Substitutions in a minibinder against 5-oxoprolinase subunit PxpA

The target was the 5-oxoprolinase subunit PxpA: MTVEINCDMGEGYGLYKLANDEELMGFITAANVACGFHASDPVIMHKTVLLAQQYGVKVGAHPSYPDKQGFGRRFIELSCEELRSDLIYQIGALKGFLETLNMPLNHIKPHGALYGRAAVDEDTANVLCDVALKFKVPVYGMSGTVLERACRQHEVEFVAEFYADLDYGDKGQLIITREHHHIDPEQVREKMERVLHDGTVSSINGVVIPVTVQSICIHSDTPNAKEIGLAVSQTVNNYQHNKSVL

The starting minibinder was: REITIPVKFDGEIIEFTVDYDDDITEKELKKAIEDLLEENPEYFGDDMKPFVKKYDDDFTVALFSDDGDIYYV

All structures and binding effects described here were predicted by a model, and experiments might show otherwise.

The first candidate carried F64->M in binder strand 4, where phenylalanine had rested against target F75 and G116. The substitution was predicted to be beneficial, and this design became the parent, the basis for further changes. The binder shifted, with M64 meeting target R73, F75 and G112, and binder F51 also reaching F75. A flexible side chain may have fitted this surface better than a rigid ring.

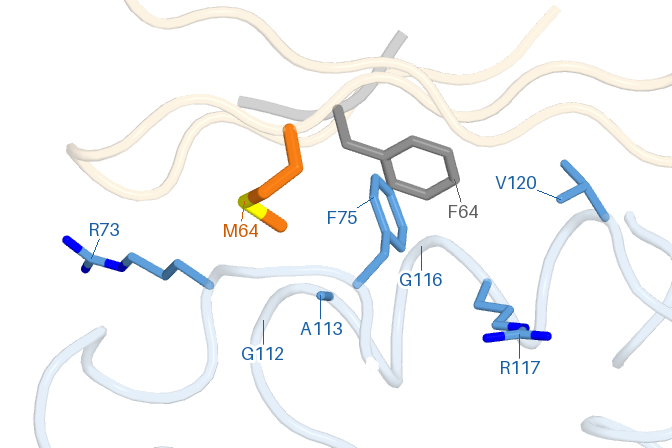
F64->M, with the old side chain in gray, the new one in orange and target residues, including R73, F75, G112 and G116, in blue. Dashes in these pictures mark polar contacts in a single prediction; the text goes by what most predictions agree on, which may be fewer bonds.

M48->P/T60->W/Y71->T altered three interface residues. M48 had touched target I176 and R178, T60 had lain against target V120 and hydrogen-bonded to its backbone, and Y71 had covered target L174, I175 and I176. The result was a large predicted loss. No reliable binding arrangement emerged, and the damage could not be assigned to any one substitution.

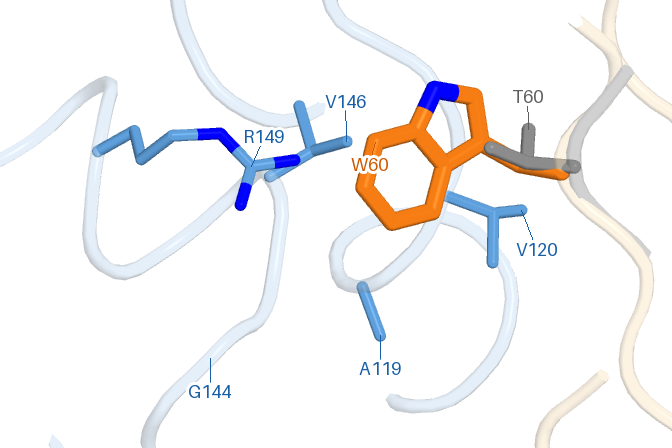
T60->W, with the variant laid onto the parent's pose, near target V120, V146 and R149.

T60->W/D67->S paired the same replacement beside target V120 with one at loop residue D67, which had formed a salt bridge with target R178. It was computed to be strongly unfavorable. W60 reached target V120, V146 and R149, but the threonine's hydrogen bond and the salt bridge were gone. The added bulk apparently did not compensate for them.

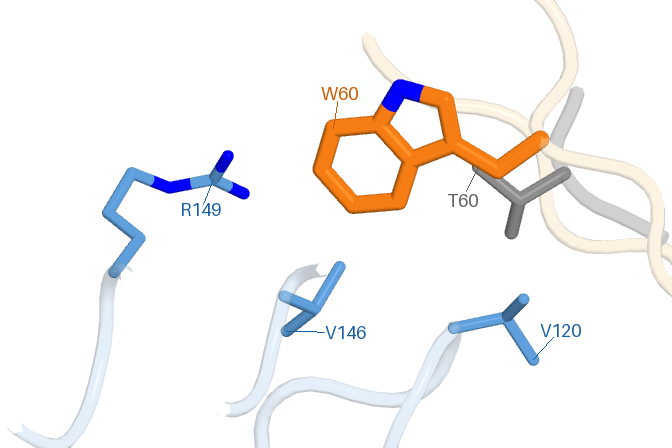
T60->W beside target V120, V146 and R149.

D67->S alone replaced the aspartate that had paired with target R178, leaving binder T60 in place. This candidate was predicted to bind worse. Serine kept a backbone hydrogen bond to target R73 but could not supply the charge, a likely cause of the loss. The milder decline suggested that W60 had done additional harm in the preceding pair.

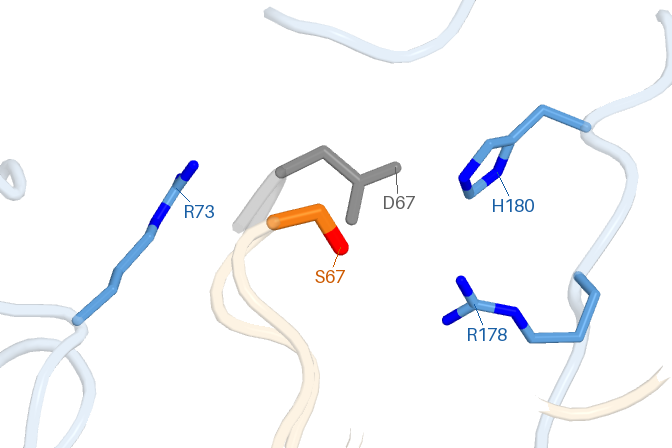
D67->S near target R73, R178 and H180.

Y71->L changed the strand 5 tyrosine that had lain along target L174 to I176 and hydrogen-bonded to the backbone of target T177. The modelled interaction became much weaker, and the binder could not be placed with confidence. Leucine, like the earlier threonine, probably lacked the broad ring and far-reaching hydroxyl that suited this target loop.

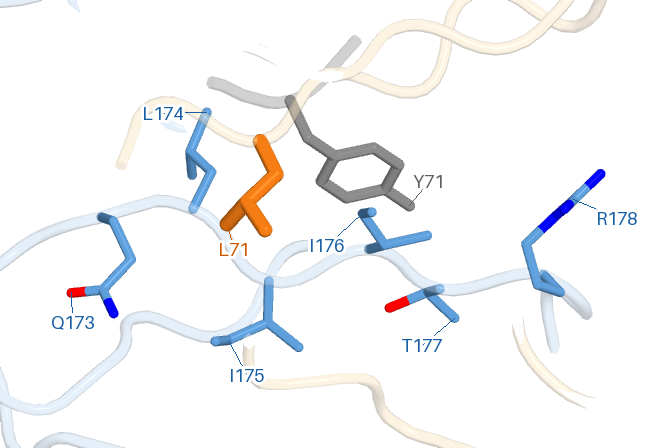
Y71->L beside target L174, I175, I176 and T177.

In I24->T/K53->G, loop residue I24 had made no consistent target contact, while K53 in strand 3 had leaned on target D121. The pair gave a predicted gain and was carried forward. T24 still made no lasting contact and G53 only grazed target V120, but binder F51 gained contact with target A113 and G116, and binder I70 with G116. Removing the lysine may have let the sheet settle against this helix, although neither substitution was tested alone.

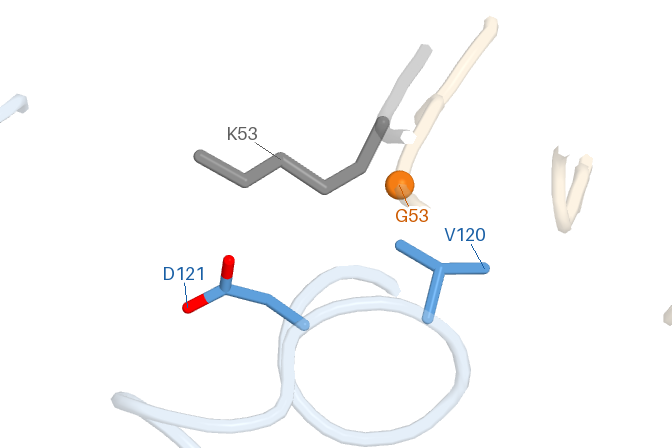
K53->G near target V120 and D121.

Y72->I replaced a strand 5 tyrosine that had touched target A119, V120 and T145 and hydrogen-bonded to target R149. It was predicted to be neutral and was not kept. I72 met target M142 and T145 and formed a backbone hydrogen bond with target L174, apparently exchanging one set of contacts for another of similar worth.

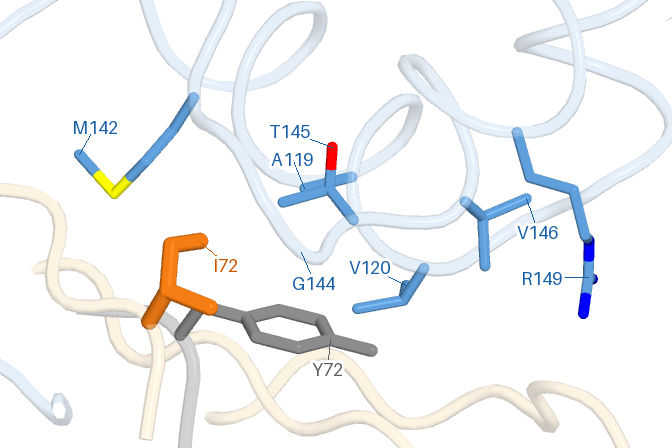
Y72->I among target V120, M142, T145 and R149.

The next candidate was Y43->G/F44->N/D69->E. F44 had rested on target I176, whereas Y43 had only brushed target I176 and R178, and D69 target L166, H180 and H219. The combination was computed to be unfavorable. G43 made no steady contact, N44 lay against target R178, and E69 hydrogen-bonded to target H219 but approached target D165. Either lost hydrophobic packing or repulsion between the acids could have contributed.

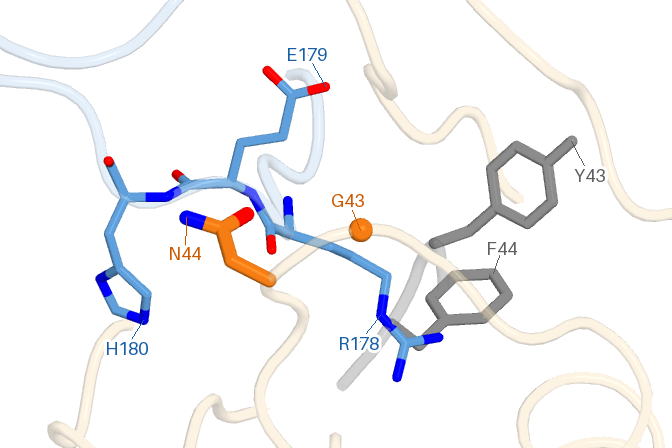
F44->N and Y43->G, with the old binder laid onto the new pose, near target R178, E179 and H180.

F44->W/F51->Y/V52->A changed the ring on target I176, the ring on target A113, G116 and R117, and a valine whose backbone had bonded to R117. It was predicted to be strongly deleterious. The new residues retained these contacts, although binder M48 left target I176 and binder I70 left target G116. The contacts did not readily explain so large a loss.

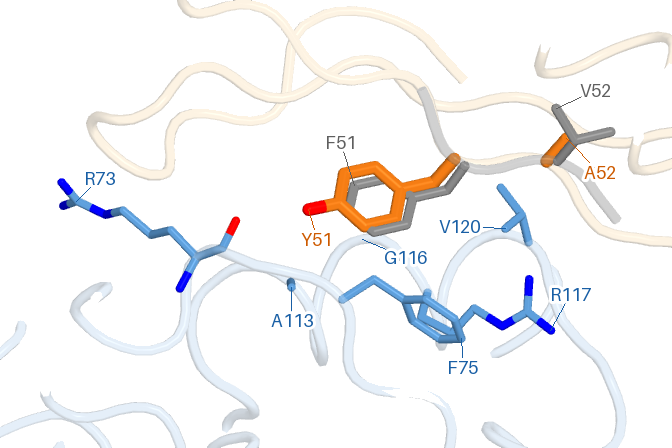
F51->Y and V52->A near target F75, A113, G116 and R117.

I70->A shortened a strand 5 side chain that had nestled against target Y115 and G116. The candidate was predicted to bind far worse. Alanine scarcely reached target Y115 and M142, and binder M64 lost contact with target R73 and A113. Isoleucine probably filled space beside the helix that a methyl group could not.

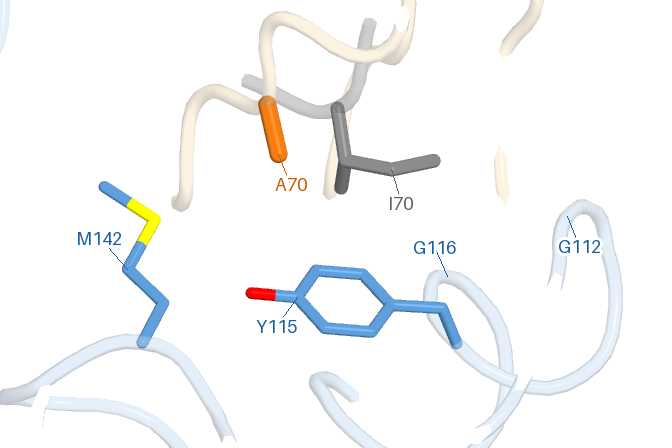
I70->A among target G112, Y115, G116 and M142.

Y55->H exchanged the strand 3 ring lying against target R149. The modelled interaction was about as strong as before, and the parent was retained. Histidine kept that contact and added hydrogen bonds to target E122 and R149, which may only have repaid the cost of displacing water.

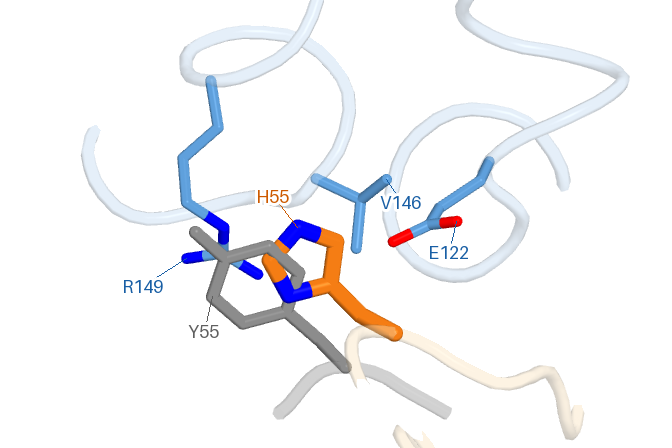
Y55->H near target E122, V146 and R149.

In E42->R/F51->S, the backbone of E42 had bonded to target R178, and F51 had covered target A113, G116 and R117. The pair was predicted to be neutral and was set aside. R42 had no stable contact, S51 hydrogen-bonded to target R117, and binder D47 gained a salt bridge with target R178. New polar contacts may have offset the missing ring.

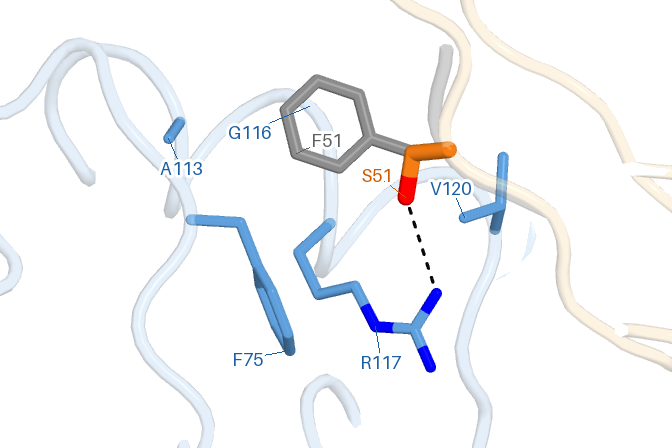
F51->S near target A113, G116 and R117.

G68->E added a side chain where the binder had only skimmed target R73. Predicted binding was essentially unchanged, so glycine stayed. The glutamate lay against target H111, G112 and Y115 and hydrogen-bonded to H111 and G112, but its closeness to the negatively charged target D8 may have cancelled the benefit.

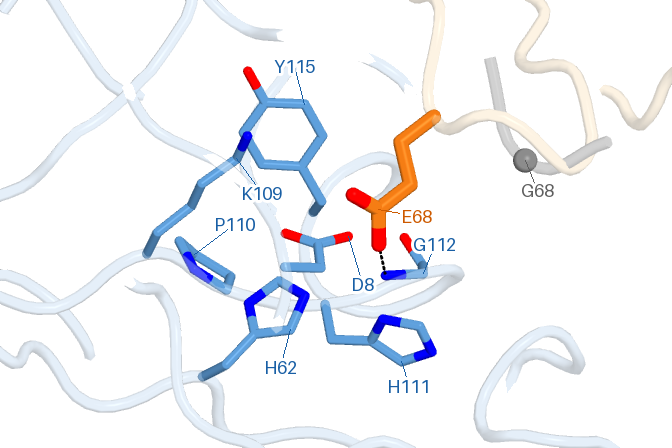
G68->E among target D8, H111, G112 and Y115.

P6->L replaced a strand 1 proline that had touched target I175. It was computed to be favorable and entered the parent. L6 contacted target Q173 and I175 and formed a backbone hydrogen bond with target I176, while binder I13 also reached I175. Unlike proline, leucine has a backbone NH, so better strand pairing plausibly added to the wider side-chain contact.

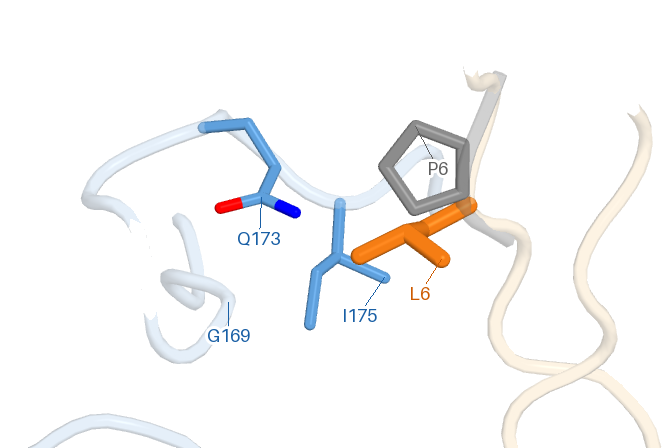
P6->L beside target G169, Q173 and I175.

L6->I/F51->Y altered that leucine on target Q173 and I175, together with the ring on target A113, G116 and R117. A predicted loss followed. Both positions kept their contacts, but binder I13 lost target I175. Y51 had now appeared in two unfavorable candidates, hinting that its hydroxyl was poorly accommodated, although neither isolated it.

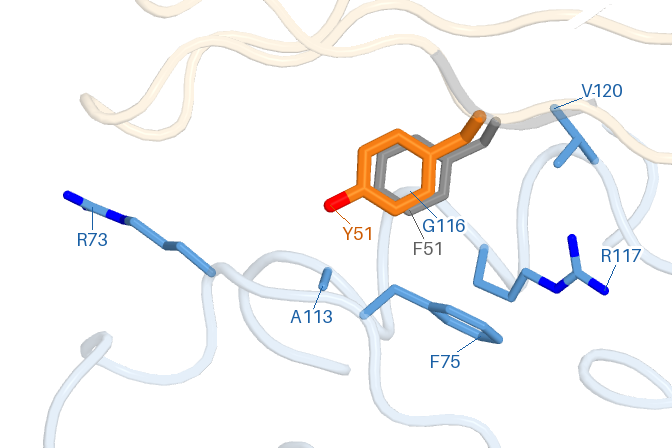
F51->Y near target F75, A113, G116 and R117.

F44->R put a positive charge where phenylalanine had covered target I176. The modelled interaction weakened. R44 gave up that contact and sat near target R178, probably trading hydrophobic packing for repulsion.

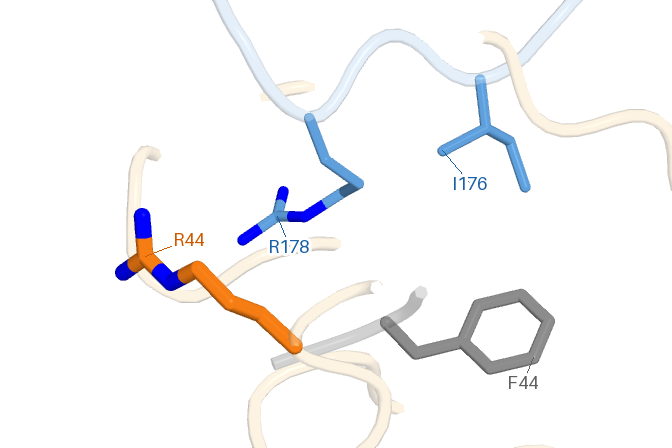
F44->R near target I176 and R178.

I5->M/Y55->L/Y72->I spanned three binder strands. I5 had hardly reached target I176, Y55 had lain on target V146 and R149, and Y72 had contacted target A119, V120, G144 and T145. The candidate was predicted to bind better and became the parent. M5 settled onto target I176, L55 kept the tyrosine's partners, I72 met target M142 and T145, and binder D47 and D56 formed salt bridges with target R178 and R149, respectively. Since Y72->I had been neutral in an earlier parent, the gain may have come from the other substitutions or from the combination.

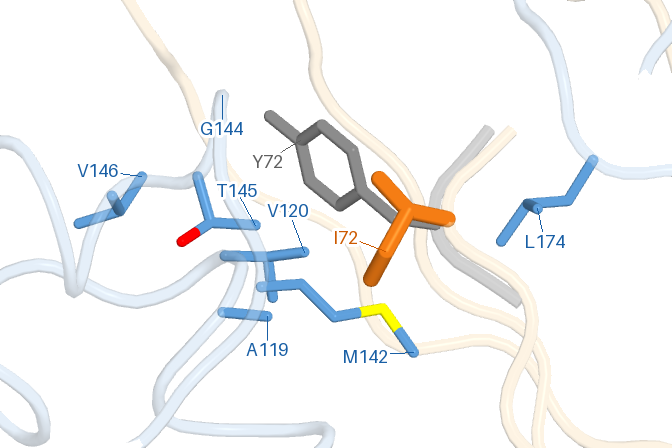
Y72->I among target A119, V120, M142, T145 and L174.

This design was the best overall and was predicted to bind far better than the start, with a confidently modelled interface. It carried I5->M/P6->L/I24->T/K53->G/Y55->L/F64->M/Y72->I: REITMLVKFDGEIIEFTVDYDDDTTEKELKKAIEDLLEENPEYFGDDMKPFVGKLDDDFTVALMSDDGDIYIV

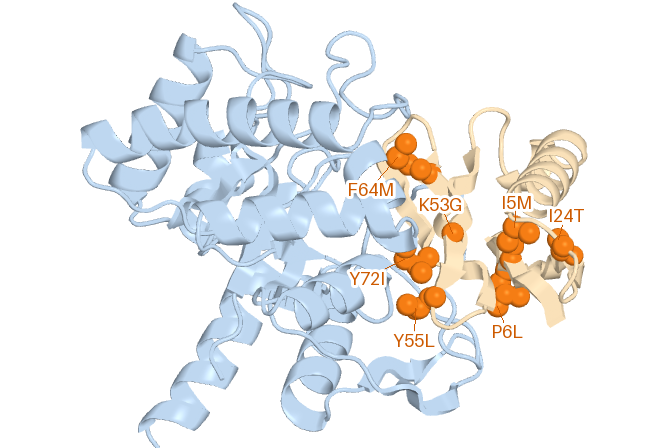
The final complex, with the target in pale blue, the binder in pale orange and side chains differing from the start as orange spheres.

Overall, the predictions favored a binder that covered two target surfaces with well-fitted, largely hydrophobic side chains. Along the target loop from Q173 to R178, this meant backbone pairing through binder L6 and K8, tyrosine at binder position 71, and nonpolar residues such as M5 and F44 around target I176. On the target surface from G112 to V120, it meant a flexible methionine at binder position 64, a full-sized isoleucine at 70 and a small, hydrogen-bonding threonine at 60, with glycine at 53 well accommodated. An acid at binder position 67, facing target R178, was also favored, whereas positions 55, 68 and 72 tolerated change. The predictions argued against trimming binder I70 or Y71, removing the charge of D67 or placing arginine at 44, and, less directly, against tryptophan at 60 and tyrosine at 51.